# Editing a nanobody against a type II secretion component from Stutzerimonas stutzeri

The target was a component of the type II secretory pathway from the Stutzerimonas stutzeri subgroup, and the sequence used may represent just one domain of it. The binder was a nanobody (VHH) of 121 residues.

Target sequence: MTAAVERQAPATLHLQAIFRGAQSARAVLNGQSLRVGDTLADARVLAINTNSVLIERDGQQQTLRLVAPIITPSQVRP

Starting nanobody: QVQLVESGGGLVQPGGSLRLSCAASGISIEYHIVGWYRQAPGKQRELVARSTRDGTLDYADSVKGRFTISRDNDKSTVYLQMNSLKPEDTAVYYCNIIIFSEDGDNYRNSWGQGTQVTVSS

The predicted pose of the binder on its target:
Amino acid sequence: MTAAVERQAPATLHLQAIFRGAQSARAVLNGQSLRVGDTLADARVLAINTNSVLIERDGQQQTLRLVAPIITPSQVRP
Amino acid sequence: QVQLVESGGGLVQPGGSLRLSCAASGISIEYHIVGWYRQAPGKQRELVARSTRDGTLDYADSVKGRFTISRDNDKSTVYLQMNSLKPEDTAVYYCNIIIFSEDGDNYRNSWGQGTQVTVSS
């Protein structure tokens, strides 16, 4: 399947870190530090929570979550 | 039980002004995200203006300098002052609240019914 889009495909956004200061929170998306109200790749940051960020892109709201190690009994095998 | 009722829409000539109001009941708006969206015929709904929980204001590029969102937390009311209106601003305008759970990790949207704004000579 050729996935070339006639419009620029939206970049996949990865939430890499959240930093909480006394005055504001910041989130690192795709290597860039953003505050509430900032835009990256047509996504606007709406809220920065403890372990997640709410964004809106093209009228669609999405929660991005910090990547954490996932250890489950069924997946703990070499 | 959150209800949002918009008012203030109407027909106006280019260059005119309108002030939209959105009365919220069943919720205090102080700790939530409030905003205005619009949808013109044949187009997708788009953000017009938003006020976040920390008071950051976001505007669509097409309305910056002409539209102003504000809120009156005591009256649980959100406003959109629209100046220098253009035919391209013709749309149904919707009030929105993004309501967060106490932990902030869950959210839901509440929407008004919409109010028509028509800018035509």
């Amino acid at each position: 399947m050729t996935a070339a889009v006639e419009r620029q495909a939206p970049a996949t956004l990865h939430l890499q870190a959240i930093f909480r200061g006394a005055q504001s929170a910041r989130a690192v998306l795709n290597g860039q530090s953003l505050r509430v109200g900032d835009t990256l790749a047509d996504a606007r940051v709406l809220a920065i929570n403890t372990n997640s960020v709410l964004i809106e892109r093209d009228g669609q709201q999405q929660t991005l979550r910090l990547v954490a190690p996932i250890i489950t009994p069924s997946q703990v095998r070499p | 039980q959150v209800q949002l009722v918009e008012s203030g829409g109407g027909l106006v000539q280019p260059g005119g002004s309108l002030r939209l109001s959105c009365a919220a009941s069943g919720i205090s708006i102080e700790y939530h995200i409030v905003g205005w969206y619009r949808q013109a015929p044949g187009k997708q709904r788009e953000l017009v203006a938003r006020s976040t929980r920390d008071g950051t204001l976001d505007y669509a590029d097409s309305v910056k300098g002409r539209f102003t969102i504000s809120r009156d937390n005591d009256k649980s009311t959100v406003y959109l002052q629209m100046n220098s209106l253009k035919p391209e601003d013709t749309a149904v305008y919707y009030c929105n609240i993004i309501i967060f759970s106490e932990d902030g990790d869950n959210y839901r949207n509440s929407w008004g019914q919409g109010t028509q704004v028509t800018v035509s000579s």

The site lay mostly on β-strands. On the target, L46, A47 and L54 offered nonpolar surface, R44, E56 and R65 carried charge, and S52, Q61 and T63 supplied polar groups, with V36, N49 and N51 contributing from loops. Residues are numbered sequentially along each chain, so the nanobody numbers follow no antibody scheme.

In the starting complex, the binder's CDR1 rested on target L46 through I33, and framework Y37 hydrogen-bonded to target E56. CDR2 reached target V36, R44, L46, N49 and E56, while CDR3 covered A47, N49, S52, L54 and Q61. All the structures and outcomes described here were computed from models of the interface, and none was measured.

## F100I

With F100I in the binder's CDR3, binding was predicted to be comparable to that of the starting design. The phenylalanine had packed against target A47 and L54. Isoleucine kept L54 but no longer reached A47, and binder D105 lost its hydrogen bond to target S52. A smaller hydrophobic side chain apparently covered enough of the patch, but with nothing gained, the starting design remained the current lead.

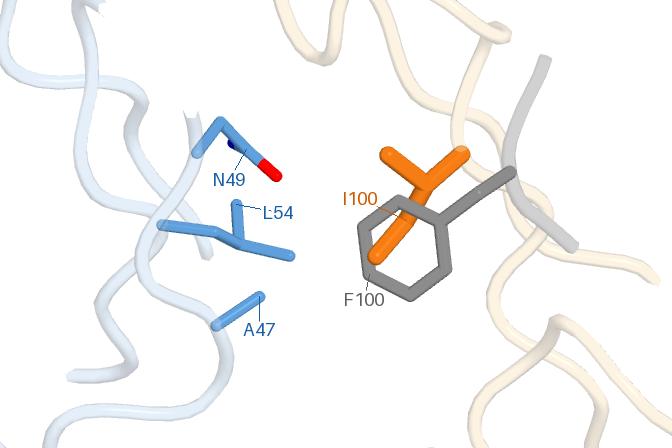
Binder F100I near target A47, N49 and L54, with the old side chain in gray, the new one in orange and target residues in blue, as in all the close-ups. Each close-up shows one of several predicted models, with close polar atoms joined by dashes; the discussion ignores those that don't recur across predictions.

## Y107Q

Swapping in Y107Q, also in CDR3, left an equally good binder by prediction. Tyrosine had lain against target L54 and Q61 and hydrogen-bonded to the Q61 backbone. Glutamine still touched L54 but bonded to target T63 instead. Binder D105 picked up contacts with target N51 and the S52 backbone, while binder F100 came off L54. The gains and losses seem to have cancelled, and the edit was not kept.

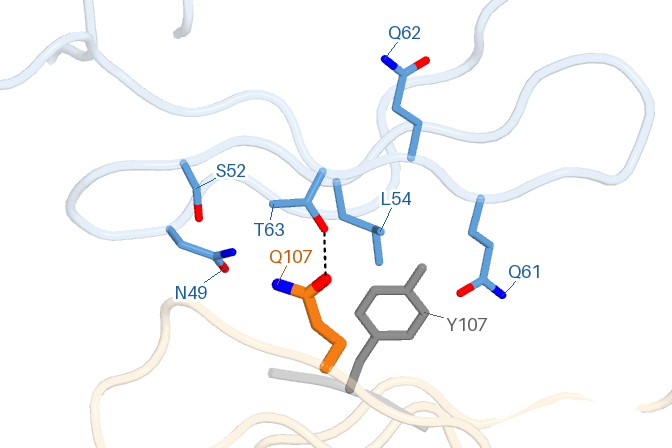
Binder Y107Q with target N49, S52, L54, Q61, Q62 and T63.

## I98H

Following I98H, the target was expected to be bound about as well as by the current lead. This CDR3 isoleucine had packed on target L54 and Q61, whereas histidine gave up the leucine and both packed against and hydrogen-bonded to Q61. Binder Y107 traded its packing and backbone bond at Q61 for a different hydrogen bond to that residue. Binder D105 again gained target N51 and the S52 backbone, and binder Y37 lost its bond to target E56. The more polar arrangement brought no net benefit and was set aside.

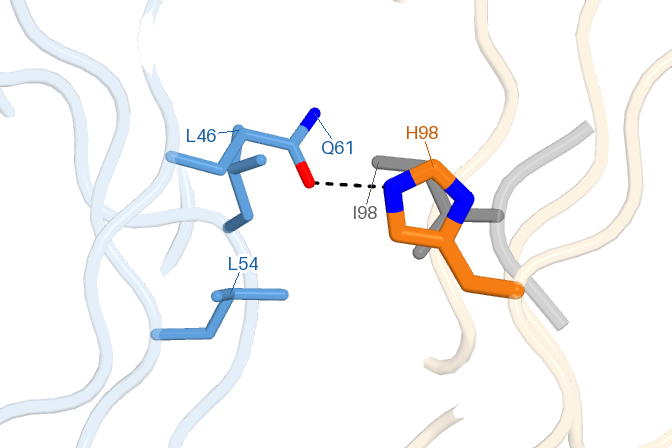
Binder I98H with target L46, L54 and Q61.

## D58S and N109S

Incorporating D58S and N109S together reduced the predicted affinity. In CDR2, D58 had packed against target R44 and formed a salt bridge with it, and in CDR3, N109 had hydrogen-bonded to target Q61. The variant could not be placed reliably on the target, so there were no new contacts to inspect. Serine may have been too short to reach either partner, but the loss could not be assigned to one edit. Neither was kept.

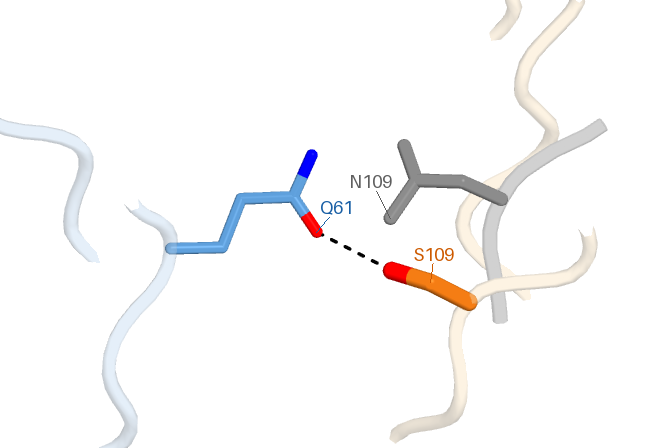
Binder N109S, one edit of the pair, with target Q61.

## Y107W

Under Y107W, modelled binding was essentially unaffected. Tryptophan preserved the tyrosine's packing on target L54 and Q61, but its hydrogen bond went to target T63 in place of the Q61 backbone. Binder D54 settled against target V36, and binder N109 lost its bond to target Q61. Position 107 had now accepted side chains of quite different sizes, each able to touch the leucine and make a hydrogen bond nearby. The tyrosine stayed.

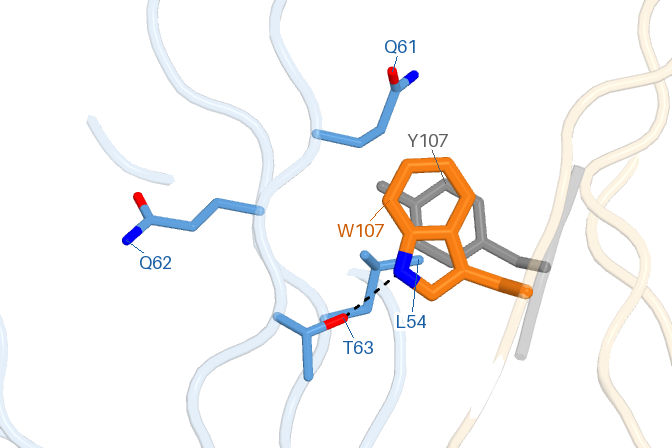
Binder Y107W with target L54, Q61, Q62 and T63.

## D54E

When D54E was made in the binder's CDR2, the predicted binding improved. Both the aspartate and the glutamate only grazed target V36, so the contacts did not explain the gain. The edit preserved the negative charge and added a methylene group, which may have let the carboxylate sit more comfortably at the rim of the interface. This variant became the current lead, and E54 was carried forward.

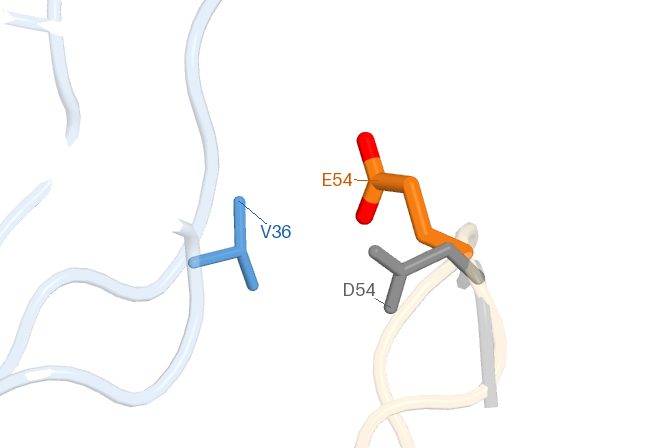
Binder D54E beside target V36.

## D105G

Swapping in D105G gave a binder predicted to be as good as the current lead. The CDR3 aspartate had hydrogen-bonded to target S52. With glycine, the nanobody shifted on the target, and the backbone at this position bonded to target R20. The binder's framework gained contacts, Y37 with target Q61 and Q44 with target Q60. Meanwhile binder I33, T52 and R53 let go of target L46, V36 and N49, respectively. The similar outcome thus came from a different pose and said little about the value of the original hydrogen bond. The edit was not adopted.

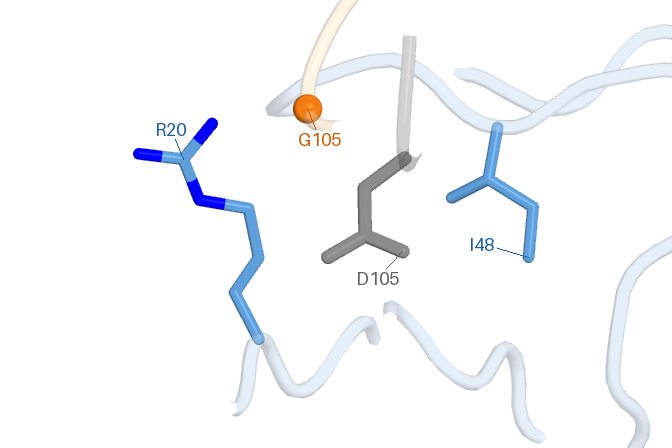
Binder D105G with target R20 and I48, the old binder laid onto the new pose.

## F100Y

Following F100Y, the target was predicted to be bound less well than by the current lead. Phenylalanine had sat on target A47 and L54, and the tyrosine variant yielded no trustworthy pose. Since isoleucine had been tolerated here, the likely difficulty was the added hydroxyl, which lengthens the side chain and is costly to bury against nonpolar groups without a partner. F100 was retained.

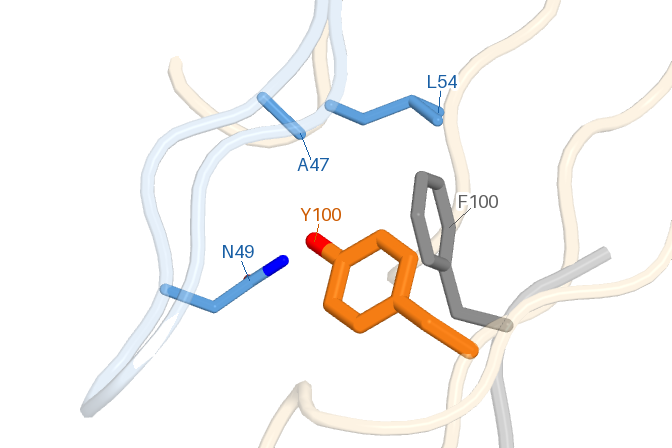
Binder F100Y with target A47, N49 and L54.

## N106H

Incorporating N106H did not appreciably alter the computed affinity. Asparagine at this CDR3 position made only glancing contact with target R65, and histidine did the same. The side chain probably contributed little to the interface in either form, and the current lead was unchanged.

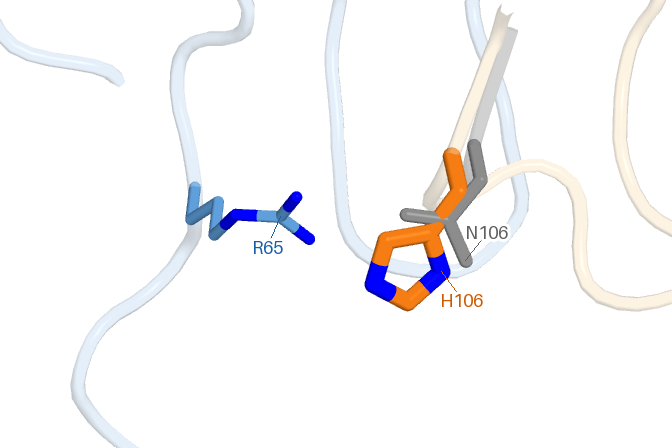
Binder N106H beside target R65.

## R50Y and N106Q

Under R50Y and N106Q together, predicted binding was far worse, and no dependable pose emerged. R50, in CDR2, had packed on target L46 and formed a salt bridge with target E56, despite lying near the like charge of target R44. N106 had merely brushed target R65. Tyrosine cannot replace that salt bridge, and position 106 had just tolerated histidine, so R50Y was the likelier cause, although it was not tested alone. Both edits were dropped.

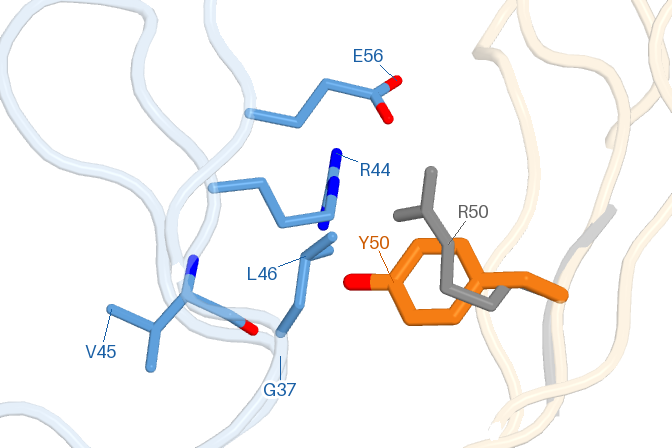
Binder R50Y with target G37, R44, V45, L46 and E56, the variant laid onto the earlier design's pose.

## R53P

With R53P in CDR2, binding was likely to be far poorer. The arginine had hydrogen-bonded to target N49, and the proline variant could not be docked with any confidence. Proline has no hydrogen-bond donor and also restricts the backbone, so this variant alone could not distinguish a lost contact from a distorted loop. The arginine stayed.

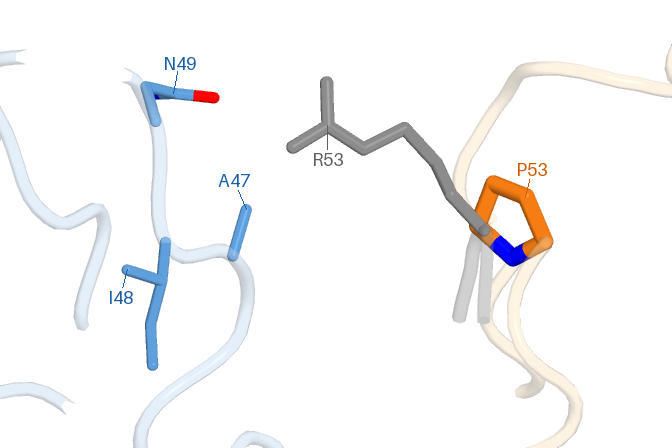
Binder R53P with target A47, I48 and N49, the variant laid onto the earlier design's pose.

## D58G

Swapping in D58G left a weaker binder in the prediction. The aspartate's packing and salt bridge with target R44 both disappeared, and glycine made no consistent contact with the target. Together with the earlier serine-containing variant, this suggested that position 58 needed enough side chain to engage R44, though it did not separate charge from packing. The edit was discarded.

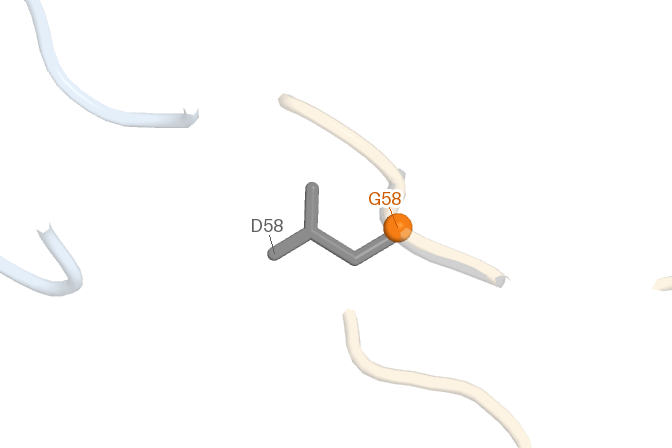
Binder D58G, the old binder laid onto the new pose, with no target residue close enough to be drawn.

## R50P

Following R50P, the target was expected to be bound far more weakly than by the current lead. No reliable pose remained once the arginine that had lain on target L46 and paired with target E56 was gone. Proline may also have disturbed the local backbone. Still, both variants lacking R50 had fared very badly, consistent with a need for its long, positively charged side chain. R50 was retained.

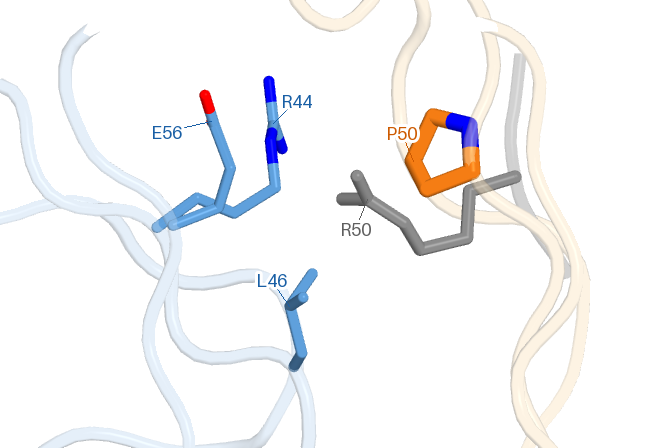
Binder R50P with target R44, L46 and E56.

## R53L

Incorporating R53L sharply reduced the predicted affinity, and the model again failed to settle on a pose. Leucine is much easier on a backbone than proline, yet it likewise cannot make the arginine's side-chain hydrogen bond to target N49. Proline's rigidity was therefore unlikely to be the whole story at position 53, and the arginine's reach and polar tip probably mattered in themselves. The current lead stood.

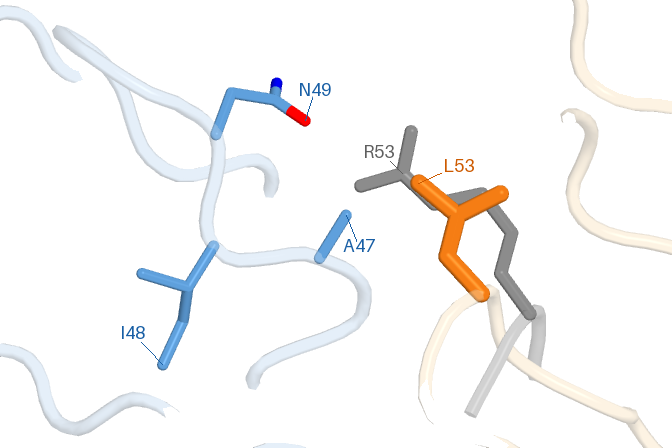
Binder R53L with target A47, I48 and N49.

## T56V

Under T56V, in the binder's CDR2, modelled binding was better. Threonine had packed on target V36, and valine did so too. The two are nearly the same shape, but valine has a methyl in place of the hydroxyl, which plausibly made a better match for a nonpolar neighbor. Binder D105 also gained a hydrogen bond to the backbone of target N51, which may have contributed. The variant became the current lead, carrying E54 and V56.

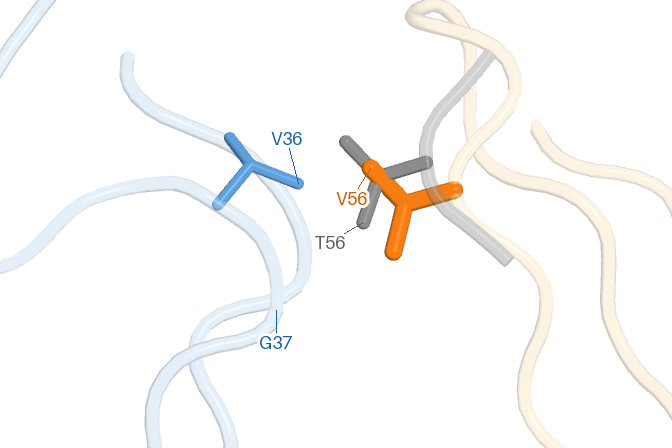
Binder T56V with target V36 and G37.

## D58Q and I98L

When D58Q and I98L were made together, predicted binding was stronger. Glutamine at binder position 58 kept the packing on target R44 but gave up the salt bridge. In the current lead, binder I98 had been packing only on target L54, and leucine reached both L54 and Q61. Binder R50 no longer sat close to the like charge of target R44, and binder D105 lost its bond to the target N51 backbone.

Broader packing by the leucine and less repulsion between the arginines could both have helped, but neither edit was tested alone. The pair did show that the R44 salt bridge was dispensable in this setting, where a side chain still packed there. Both edits were carried into the current lead.

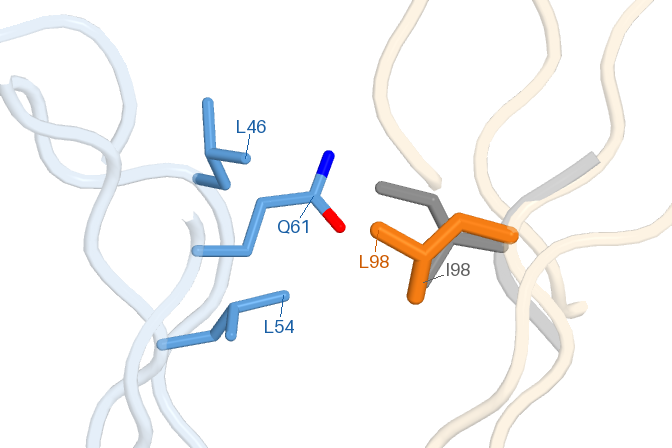
Binder I98L, one edit of the pair, with target L46, L54 and Q61.

## D105P

Swapping in D105P produced a binder predicted to be weaker. The aspartate had hydrogen-bonded to target S52 and, through its backbone, to target R65. Proline lost both and made a backbone bond to target T63 instead. Because glycine had been tolerated in an earlier lead, albeit in a shifted pose, losing the carboxylate was probably not the full explanation. Proline's constraint on CDR3 may have added to the cost, and D105 stayed.

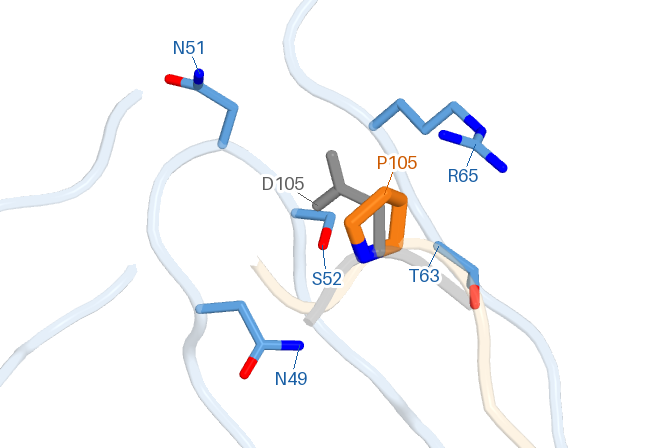
Binder D105P with target N49, N51, S52, T63 and R65.

## G104S

Following G104S, the target was predicted to be bound worse than by the current lead. The CDR3 glycine had made a backbone hydrogen bond to target N49, whereas serine only skimmed target R65. Binder F100 and Y107 took up contacts with N49, but F100 left target A47 and L54, and binder L98 also came off L54. Glycine may have allowed a loop conformation that seated these hydrophobic side chains and that even a small side chain disfavored. The edit was not kept.

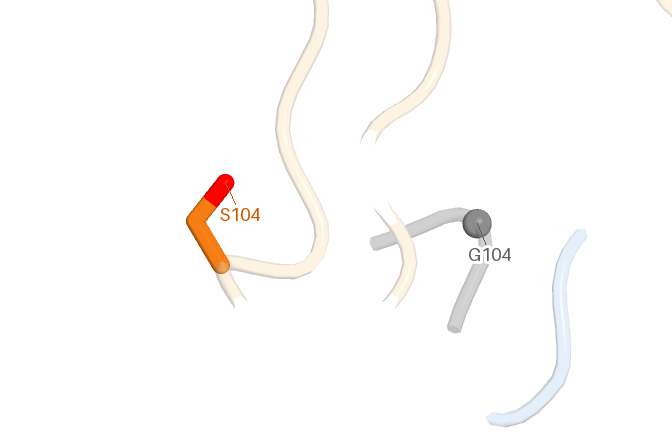
Binder G104S, the old binder laid onto the new pose, with no target residue near enough to be drawn.

## The final design

The best design carried D54E, T56V, D58Q and I98L. It was predicted to bind far better than the starting nanobody, although confidence in its modelled interface was only moderate.

Final nanobody: QVQLVESGGGLVQPGGSLRLSCAASGISIEYHIVGWYRQAPGKQRELVARSTREGVLQYADSVKGRFTISRDNDKSTVYLQMNSLKPEDTAVYYCNILIFSEDGDNYRNSWGQGTQVTVSS

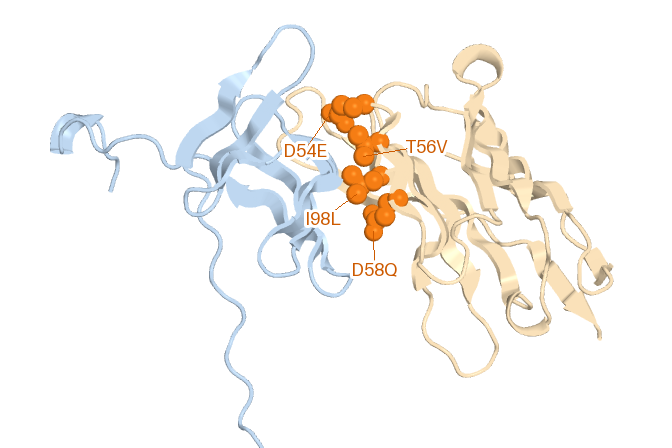
The whole final complex, with the target in pale blue, the binder in pale orange and the side chains that differ from the start as orange spheres.

## What this target wants from a binder

The predictions favored a binder that kept R50 and R53 in CDR2. R50 paired with target E56 and shared target L46 with binder I33, while R53 bonded to target N49. Every variant that replaced either arginine was predicted to bind far worse.

Around target V36, the models preferred nonpolar valine at binder position 56 and, for less clear reasons, glutamate over aspartate at 54. Binder position 58 seemed to need a side chain that could pack on target R44. Neutral glutamine served there when accompanied by L98, while glycine fared poorly, as did serine in combination with N109S.

In CDR3, the predictions favored hydrophobic cover of target A47 and L54 by binder L98 and F100, with glycine at 104 bonding to target N49 through its backbone. Binder D105 and N109 supplied hydrogen bonds to target S52 and Q61. Position 107 accepted tyrosine, glutamine or tryptophan, 106 accepted histidine, and 100 accepted isoleucine. The predictions argued against tyrosine at 100, serine at 104, leucine at 53, and proline at 50, 53 or 105.